Side-chain substitutions in a minibinder against a bS18 acetyltransferase

The surface covered by this binder combined a pair of strands, joined by a turn bearing a phenylalanine, with a neighbouring polar helix and its flanking loops. It belonged to the [ribosomal protein bS18]-alanine N-acetyltransferase from Oscillospiraceae, and the binder was a helical protein of 76 residues. All structures were predicted, and the effect of each substitution was judged from a computed score for the interface, not measured.

Target sequence: MNIRPMLESDVEAVFLLEQECFPDPWSRKSIRDTLQEECSCMLVAEDNGVLCGYLNSTYLFEELNLNRIAVSPNFRRRQAGVSLLRALFAFCGEHGLTRLMLEVRESNLPARRLYESLGFVTLGERKNFYQNPPETGVIMEKILEESL

Starting binder: MSEEVKRGLFRLAVDVLQFARNLPDDVDDDDLKELYNQILALARKIRENGGEVTDDDVDRFNELVAIFEYLKEAYQ

Predicted complex (target, then binder):
Amino acid sequence: MNIRPMLESDVEAVFLLEQECFPDPWSRKSIRDTLQEECSCMLVAEDNGVLCGYLNSTYLFEELNLNRIAVSPNFRRRQAGVSLLRALFAFCGEHGLTRLMLEVRESNLPARRLYESLGFVTLGERKNFYQNPPETGVIMEKILEESL
Amino acid sequence: MSEEVKRGLFRLAVDVLQFARNLPDDVDDDDLKELYNQILALARKIRENGGEVTDDDVDRFNELVAIFEYLKEAYQ
């Protein structure tokens, strides 16, 4: 399992992963536009040259929003999500980002438990935040201690 | 004051990006890209001023918020 920054050459594989993982996938244009943004962090997980996960995030000042995280459901990619998130925490430490935000479907208990085990806490809810189907989004936050 | 503007600018940046990414691919989003670039420019100005937010920065932030509200209605 290798975690690395996303490259332009990854756009097609990330697009296919989005379609596999989400009922409302981002387009190639949206993926590429975010990759080109100044204040974004996009990471991919690959195993033997096969892309099995990615995340994209936006940051400003000391805050980061995890916009999307996707892991291929096929094969044995269950560790890719944790590896991606730990790499993102390291990026946050290197860039002085001390507040990490995300949203997750209320019904996605496995993801919520994973985020809690990684130090995220629930801040609140937004009704009808998600579509296809409509669902409440749970807002979670992780405070990262600044490393000297 | 400074913390409130910086957090507001972060949220505005995320909201503008998410709004743009949810538009159909054949919709021209040049105005949203320009707005996002102006948000980043204000953030850079504040960073270069040691994180201190001036009255002009507050006024600029409020203008950017108003521009986003206008653009959201224009894309209806």

At the outset, the binder's first helix laid Phe10 against the target's strands and reached target Trp26 with Arg21, while its second helix met target Leu60 and Phe61. Each candidate was made from the incumbent, the best design up to that point.

1. K6W, F10Y and Y36N together gave a large predicted loss. The original lysine had rested on target Phe61, the phenylalanine on the target's strands and the tyrosine on target Glu37. The candidate could not be placed reliably, so its contacts offered no explanation.

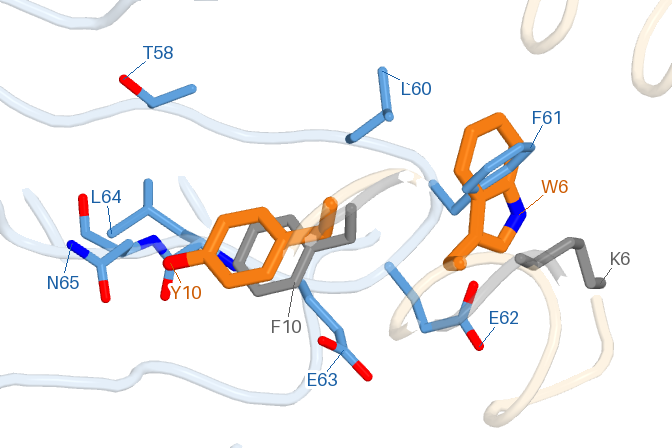
F10Y and K6W, overlaid on the earlier pose near target Leu60, Phe61 and Asn65, with old side chains gray, new ones orange and target residues blue. In every panel, a dashed line is a polar contact in that particular model; the discussion ignores those that don't recur across predictions.

2. With L9F, L17A and I46A, predicted binding was far weaker. Binder Leu9 had touched both target Leu60 and Phe61, whereas phenylalanine reached only Phe61. Ala46 hardly met that ring, and Ala17 gave up the leucine's faint contacts. Binder Phe10 also lost target Leu60, suggesting a general loosening around the hydrophobic turn.

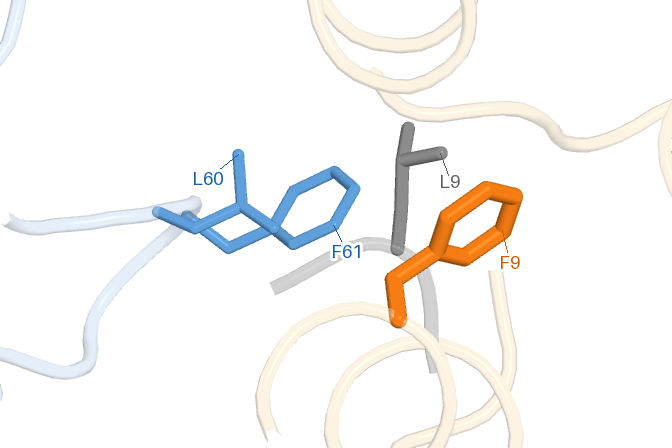
L9F beside target Leu60 and Phe61.

3. F10Y alone made a poorer predicted binder. Tyrosine kept the packing against target Leu60, Glu63, Leu64 and Asn65, adding contact with Met101 and a hydrogen bond to Asn65. Those gains did not explain the loss; perhaps burying the hydroxyl cost more than its bond repaid.

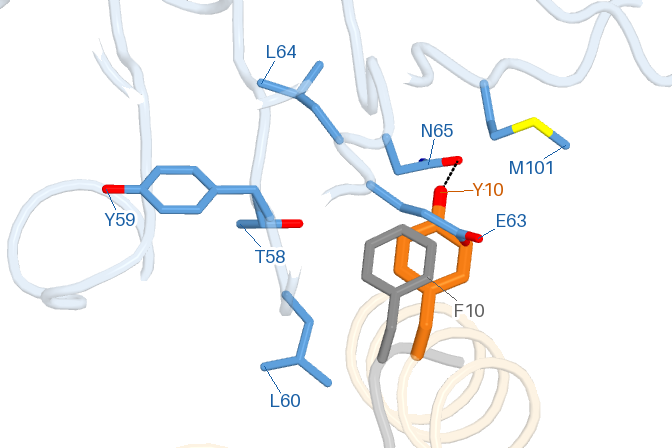
F10Y among target Leu60, Glu63, Asn65 and Met101.

4. A13L raised predicted affinity, and this candidate became the incumbent. Alanine had only grazed target Leu60, but leucine lay against Cys39, Thr58 and Leu60. The larger hydrophobic side chain probably filled space left vacant between the binder's helix and the target's sheet.

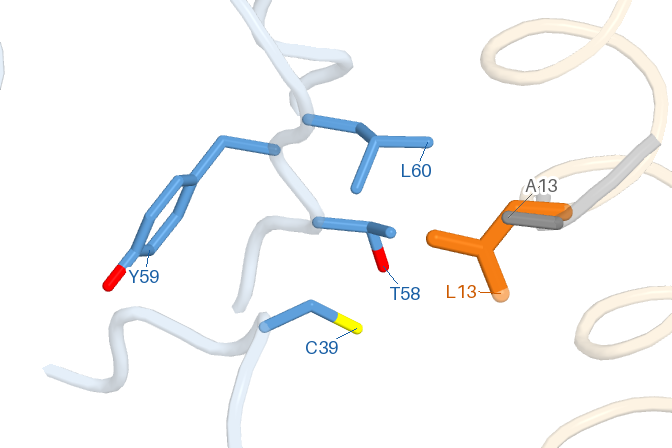
A13L with target Cys39, Thr58 and Leu60.

5. R11M left predicted binding about the same and was not kept. The arginine's salt bridge to target Glu103 disappeared, and methionine found no lasting partner. That ion pair apparently contributed little, as often happens when water competes for the charges.

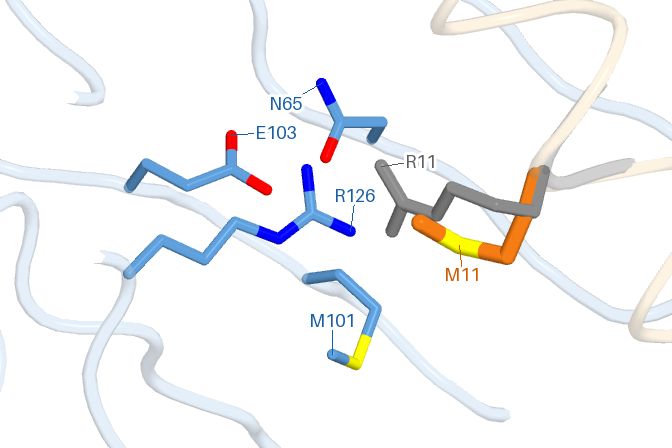
R11M near target Glu103 and Arg126.

6. K6R with L17R brought a predicted gain, and both were carried forward. Binder position 6 stayed on target Phe61. Where Leu17 had lain against target Glu37 and Thr58, arginine formed a salt bridge with Glu37, hydrogen-bonded to Thr34 and leaned on Trp26. A long cationic side chain suits such an acidic and aromatic neighbourhood, though neither substitution was tested alone.

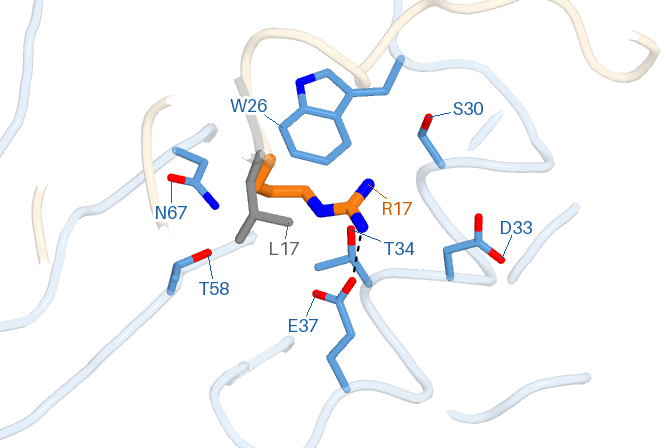
L17R among target Trp26, Thr34 and Glu37.

7. R21A was level with the incumbent by the score and was not adopted. Alanine still touched target Trp26, but the salt bridge to Asp24 and the backbone hydrogen bonds to Ser27 and Ser30 were gone. This polar network seemed dispensable, although a new bond from binder Gln18 to target Asn67 may have compensated.

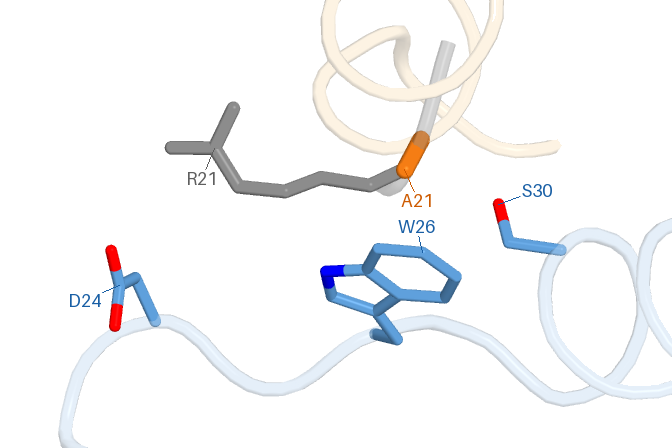
R21A beside target Asp24, Trp26 and Ser30.

8. Predicted affinity fell sharply with L23T and D25W. In the binder's loop, Leu23 had made a backbone hydrogen bond to target Ser27, and Asp25 had bonded to the backbone of target Lys29. Neither replacement held a stable contact, and binder Arg17 left target Trp26. The loop may have helped to seat this end of the first helix.

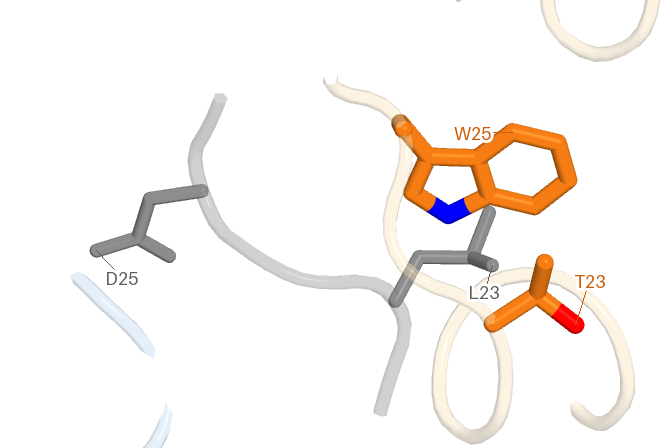
D25W and L23T, with the old binder overlaid on the new pose and no target residue near enough to draw.

9. R21A, Y36M and F61A produced no appreciable predicted change, so the incumbent stood. Ala21 again stayed on target Trp26. Met36 lost the tyrosine's hydrogen bond to target Glu37 and most of its packing, while binder Arg17 found the backbone of target Glu38 and Cys39. The binder's own position 61, in its third helix, had no persistent target contact before or after.

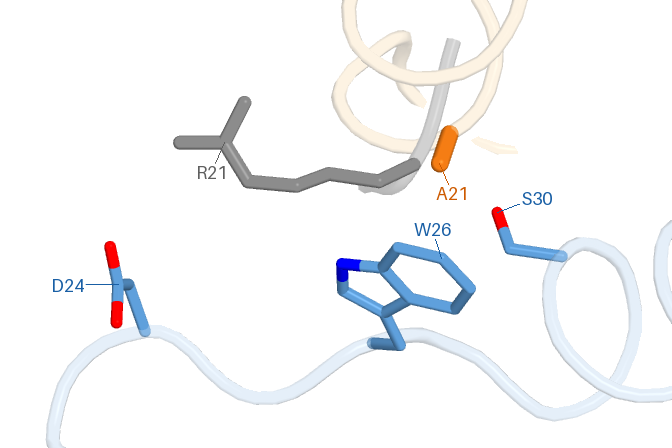
R21A with target Asp24, Trp26 and Ser30.

10. R21K made an equivalent predicted binder and was set aside. Lysine reproduced the salt bridge to target Asp24, the contact with Trp26 and the backbone bonds to Ser27 and Ser30. It also approached the like charge of target Arg68, with no evident net penalty.

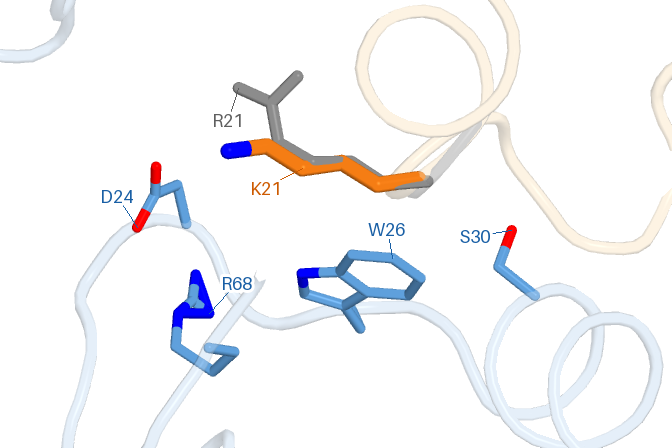
R21K near target Asp24, Trp26 and Arg68.

11. The candidate carrying Q18L, R21A and L40V was superior by the score and became the incumbent. Gln18 had touched target Asn67; leucine kept that contact and added Trp26. Ala21 remained on target Trp26 without the arginine's polar bonds, and Val40, like the leucine before it, met target Cys39. Since R21A alone had been neutral, extra nonpolar cover of the tryptophan by Leu18 was a plausible cause, but a contribution from L40V could not be separated.

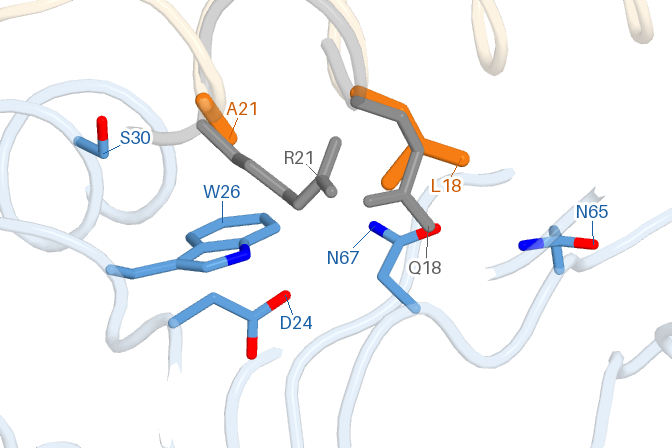
R21A and Q18L around target Trp26 and Asn67.

12. Predicted affinity held steady with K33R, which was not retained. Arginine lost the lysine's salt bridge to target Asp33 and stayed near the like charge of target Lys29. With opposite charges side by side, this patch probably offered little net attraction.

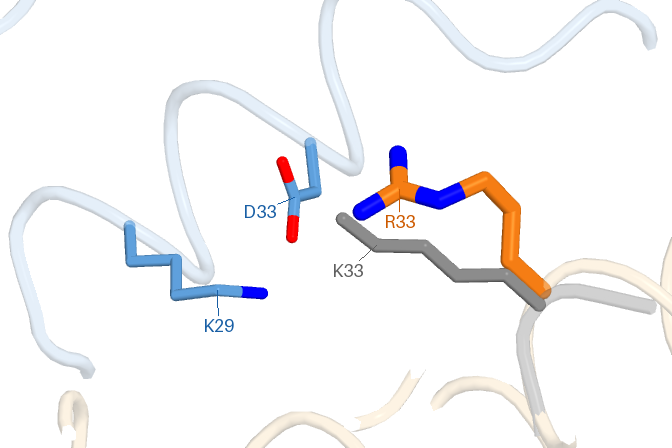
K33R beside target Lys29 and Asp33.

13. R7L and R11K gave neither a predicted gain nor a loss, leaving the incumbent in place. Leu7 lay against target Glu63 where arginine had formed a salt bridge, and it removed a like-charge approach to target Arg99. Lys11 did not maintain the bridge to target Glu103. Lost attraction and relieved repulsion may have balanced.

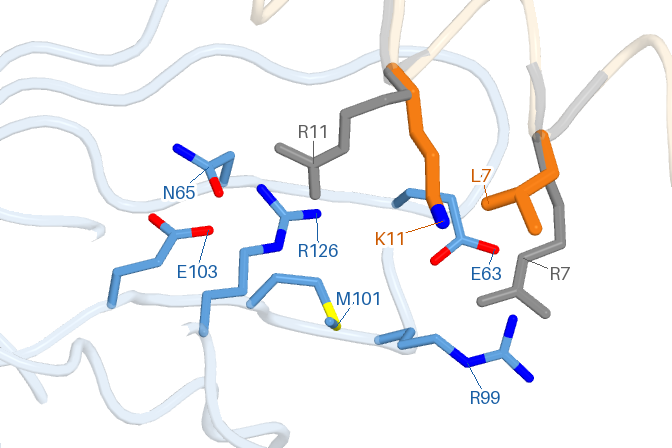
R7L and R11K near target Glu63, Arg99 and Glu103.

14. L13R with V40Y weakened predicted binding. Arg13 hydrogen-bonded to the backbone of target Glu38, Cys39 and Tyr59, but of the leucine's packing it retained only Leu60. Tyr40 spread from target Cys39 onto Glu38 and Leu60. Burying a charge, or crowding two large side chains into one region, could have outweighed the new bonds.

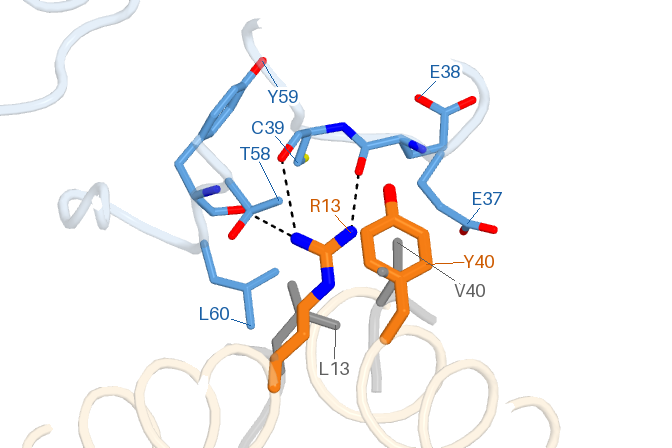
L13R and V40Y around target Glu38, Cys39 and Leu60.

15. The combination of R17Q and A21K was inferior by the score. Gln17 exchanged the arginine's salt bridge and packing for hydrogen bonds to target Glu37, Ser40, Thr58 and Asn67. Lys21 took over the bridge to target Glu37 and touched Trp26, Ser30 and Thr34. The result suggested that a charge supplied from binder position 21 could not stand in for one at 17.

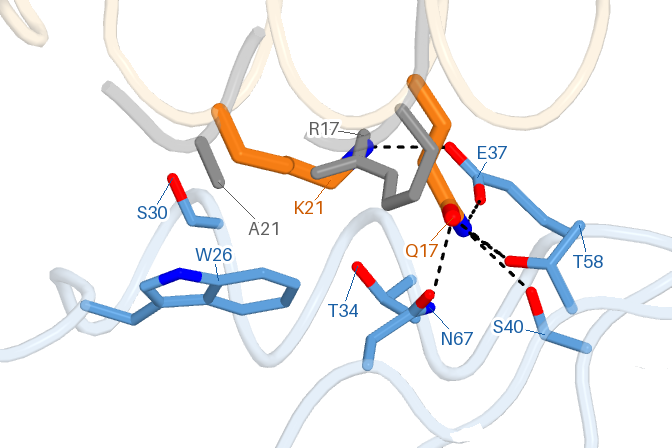
R17Q and A21K among target Trp26, Thr34, Glu37 and Thr58.

16. F10L, R17L and Y36F led to a predicted loss. Leu10 stayed on the target's strands but no longer reached Asn65. Leu17 kept target Trp26 while forfeiting the bonds to Thr34 and Glu37, and Phe36 lacked the hydroxyl that had bonded to the backbone of target Cys39. Any of these could have contributed.

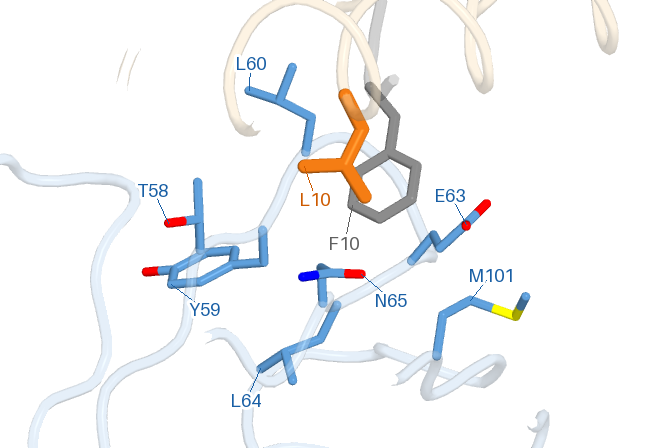
F10L against target Thr58, Leu60, Glu63 and Asn65.

17. With M1H, R17K and D29V, predicted binding was essentially unchanged, and the incumbent remained. Lys17 preserved the arginine's interactions with target Trp26, Thr34 and Glu37, consistent with either long cation serving here. Val29 shed both a salt bridge to target Lys29 and a likely repulsion from target Asp33. The binder's first residue had no regular partner in either form.

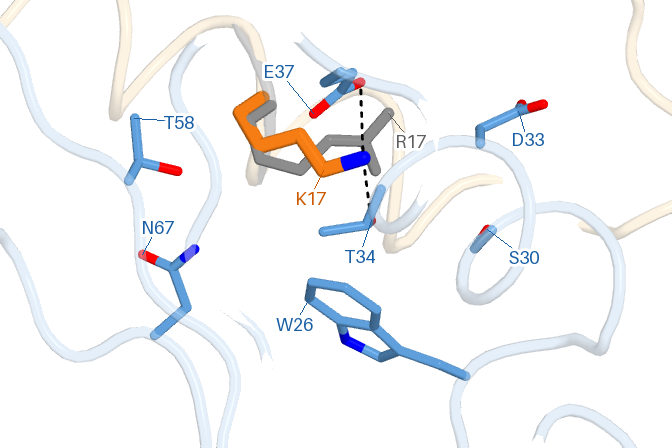
R17K among target Trp26, Thr34 and Glu37.

18. F10S, K33E and A43V made a far poorer predicted binder. Ser10 hydrogen-bonded to target Glu63 and Asn65 but kept only Leu60 from the ring's packing, and binder Leu13 and Val14 both lost target Thr58. Glu33 paired with target Lys29 while facing the like charge of Asp33, and Val43 kept the alanine's contacts with target Leu60 and Phe61. Losing the ring may have loosened the hydrophobic centre, though the substitutions were not separated.

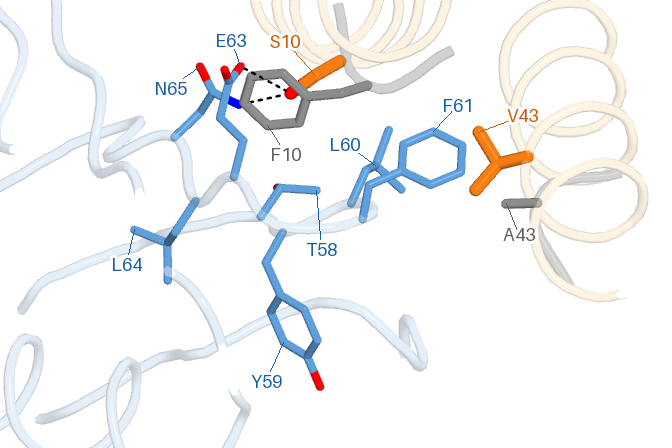
F10S and A43V near target Leu60, Phe61, Glu63 and Asn65.

The best design overall was candidate 11, which carried K6R, A13L, L17R, Q18L, R21A and L40V. It was far superior to the starting binder by the score, and its interface was predicted with confidence.

Final binder: MSEEVRRGLFRLLVDVRLFAANLPDDVDDDDLKELYNQIVALARKIRENGGEVTDDDVDRFNELVAIFEYLKEAYQ

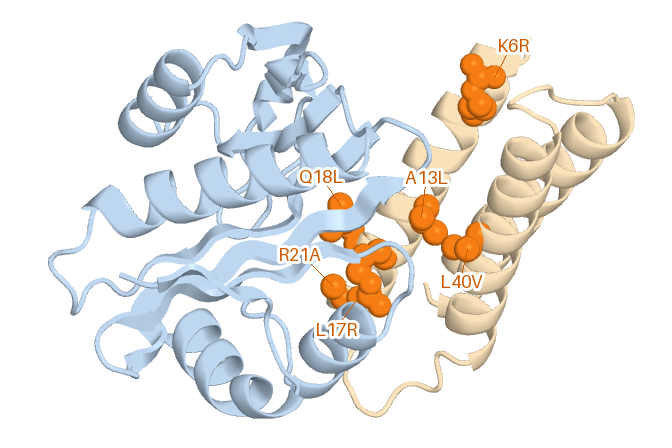
The final complex, with the target pale blue, the binder pale orange and side chains that differ from the start as orange spheres.

The predictions favored a hydrophobic face on the binder's first helix, set against the target's strands. Binder position 10 did best as phenylalanine, beside target Leu60 and Asn65, and position 13 as leucine, between target Cys39, Thr58 and Leu60. Both preferences had support from single substitutions. Combined substitutions pointed to arginine or lysine at binder position 17, facing target Trp26, Thr34 and Glu37, and to leucine at 18, against target Trp26. Binder Arg6, Leu9, Ala43, Ile46 and Arg47 surrounded target Phe61, while the salt bridges from binder positions 7, 11, 21, 29 and 33 appeared expendable.

The predictions disfavored a polar group at binder position 10 and, in combinations, a charge at 13 alongside a bulky 40, a neutral residue at 17, thinner packing around target Phe61, and replacement of the binder's loop residues Leu23 and Asp25. Additional hydrogen bonds were a poor guide to predicted affinity, which seemed to depend more on well-fitted nonpolar packing and a suitably placed positive charge.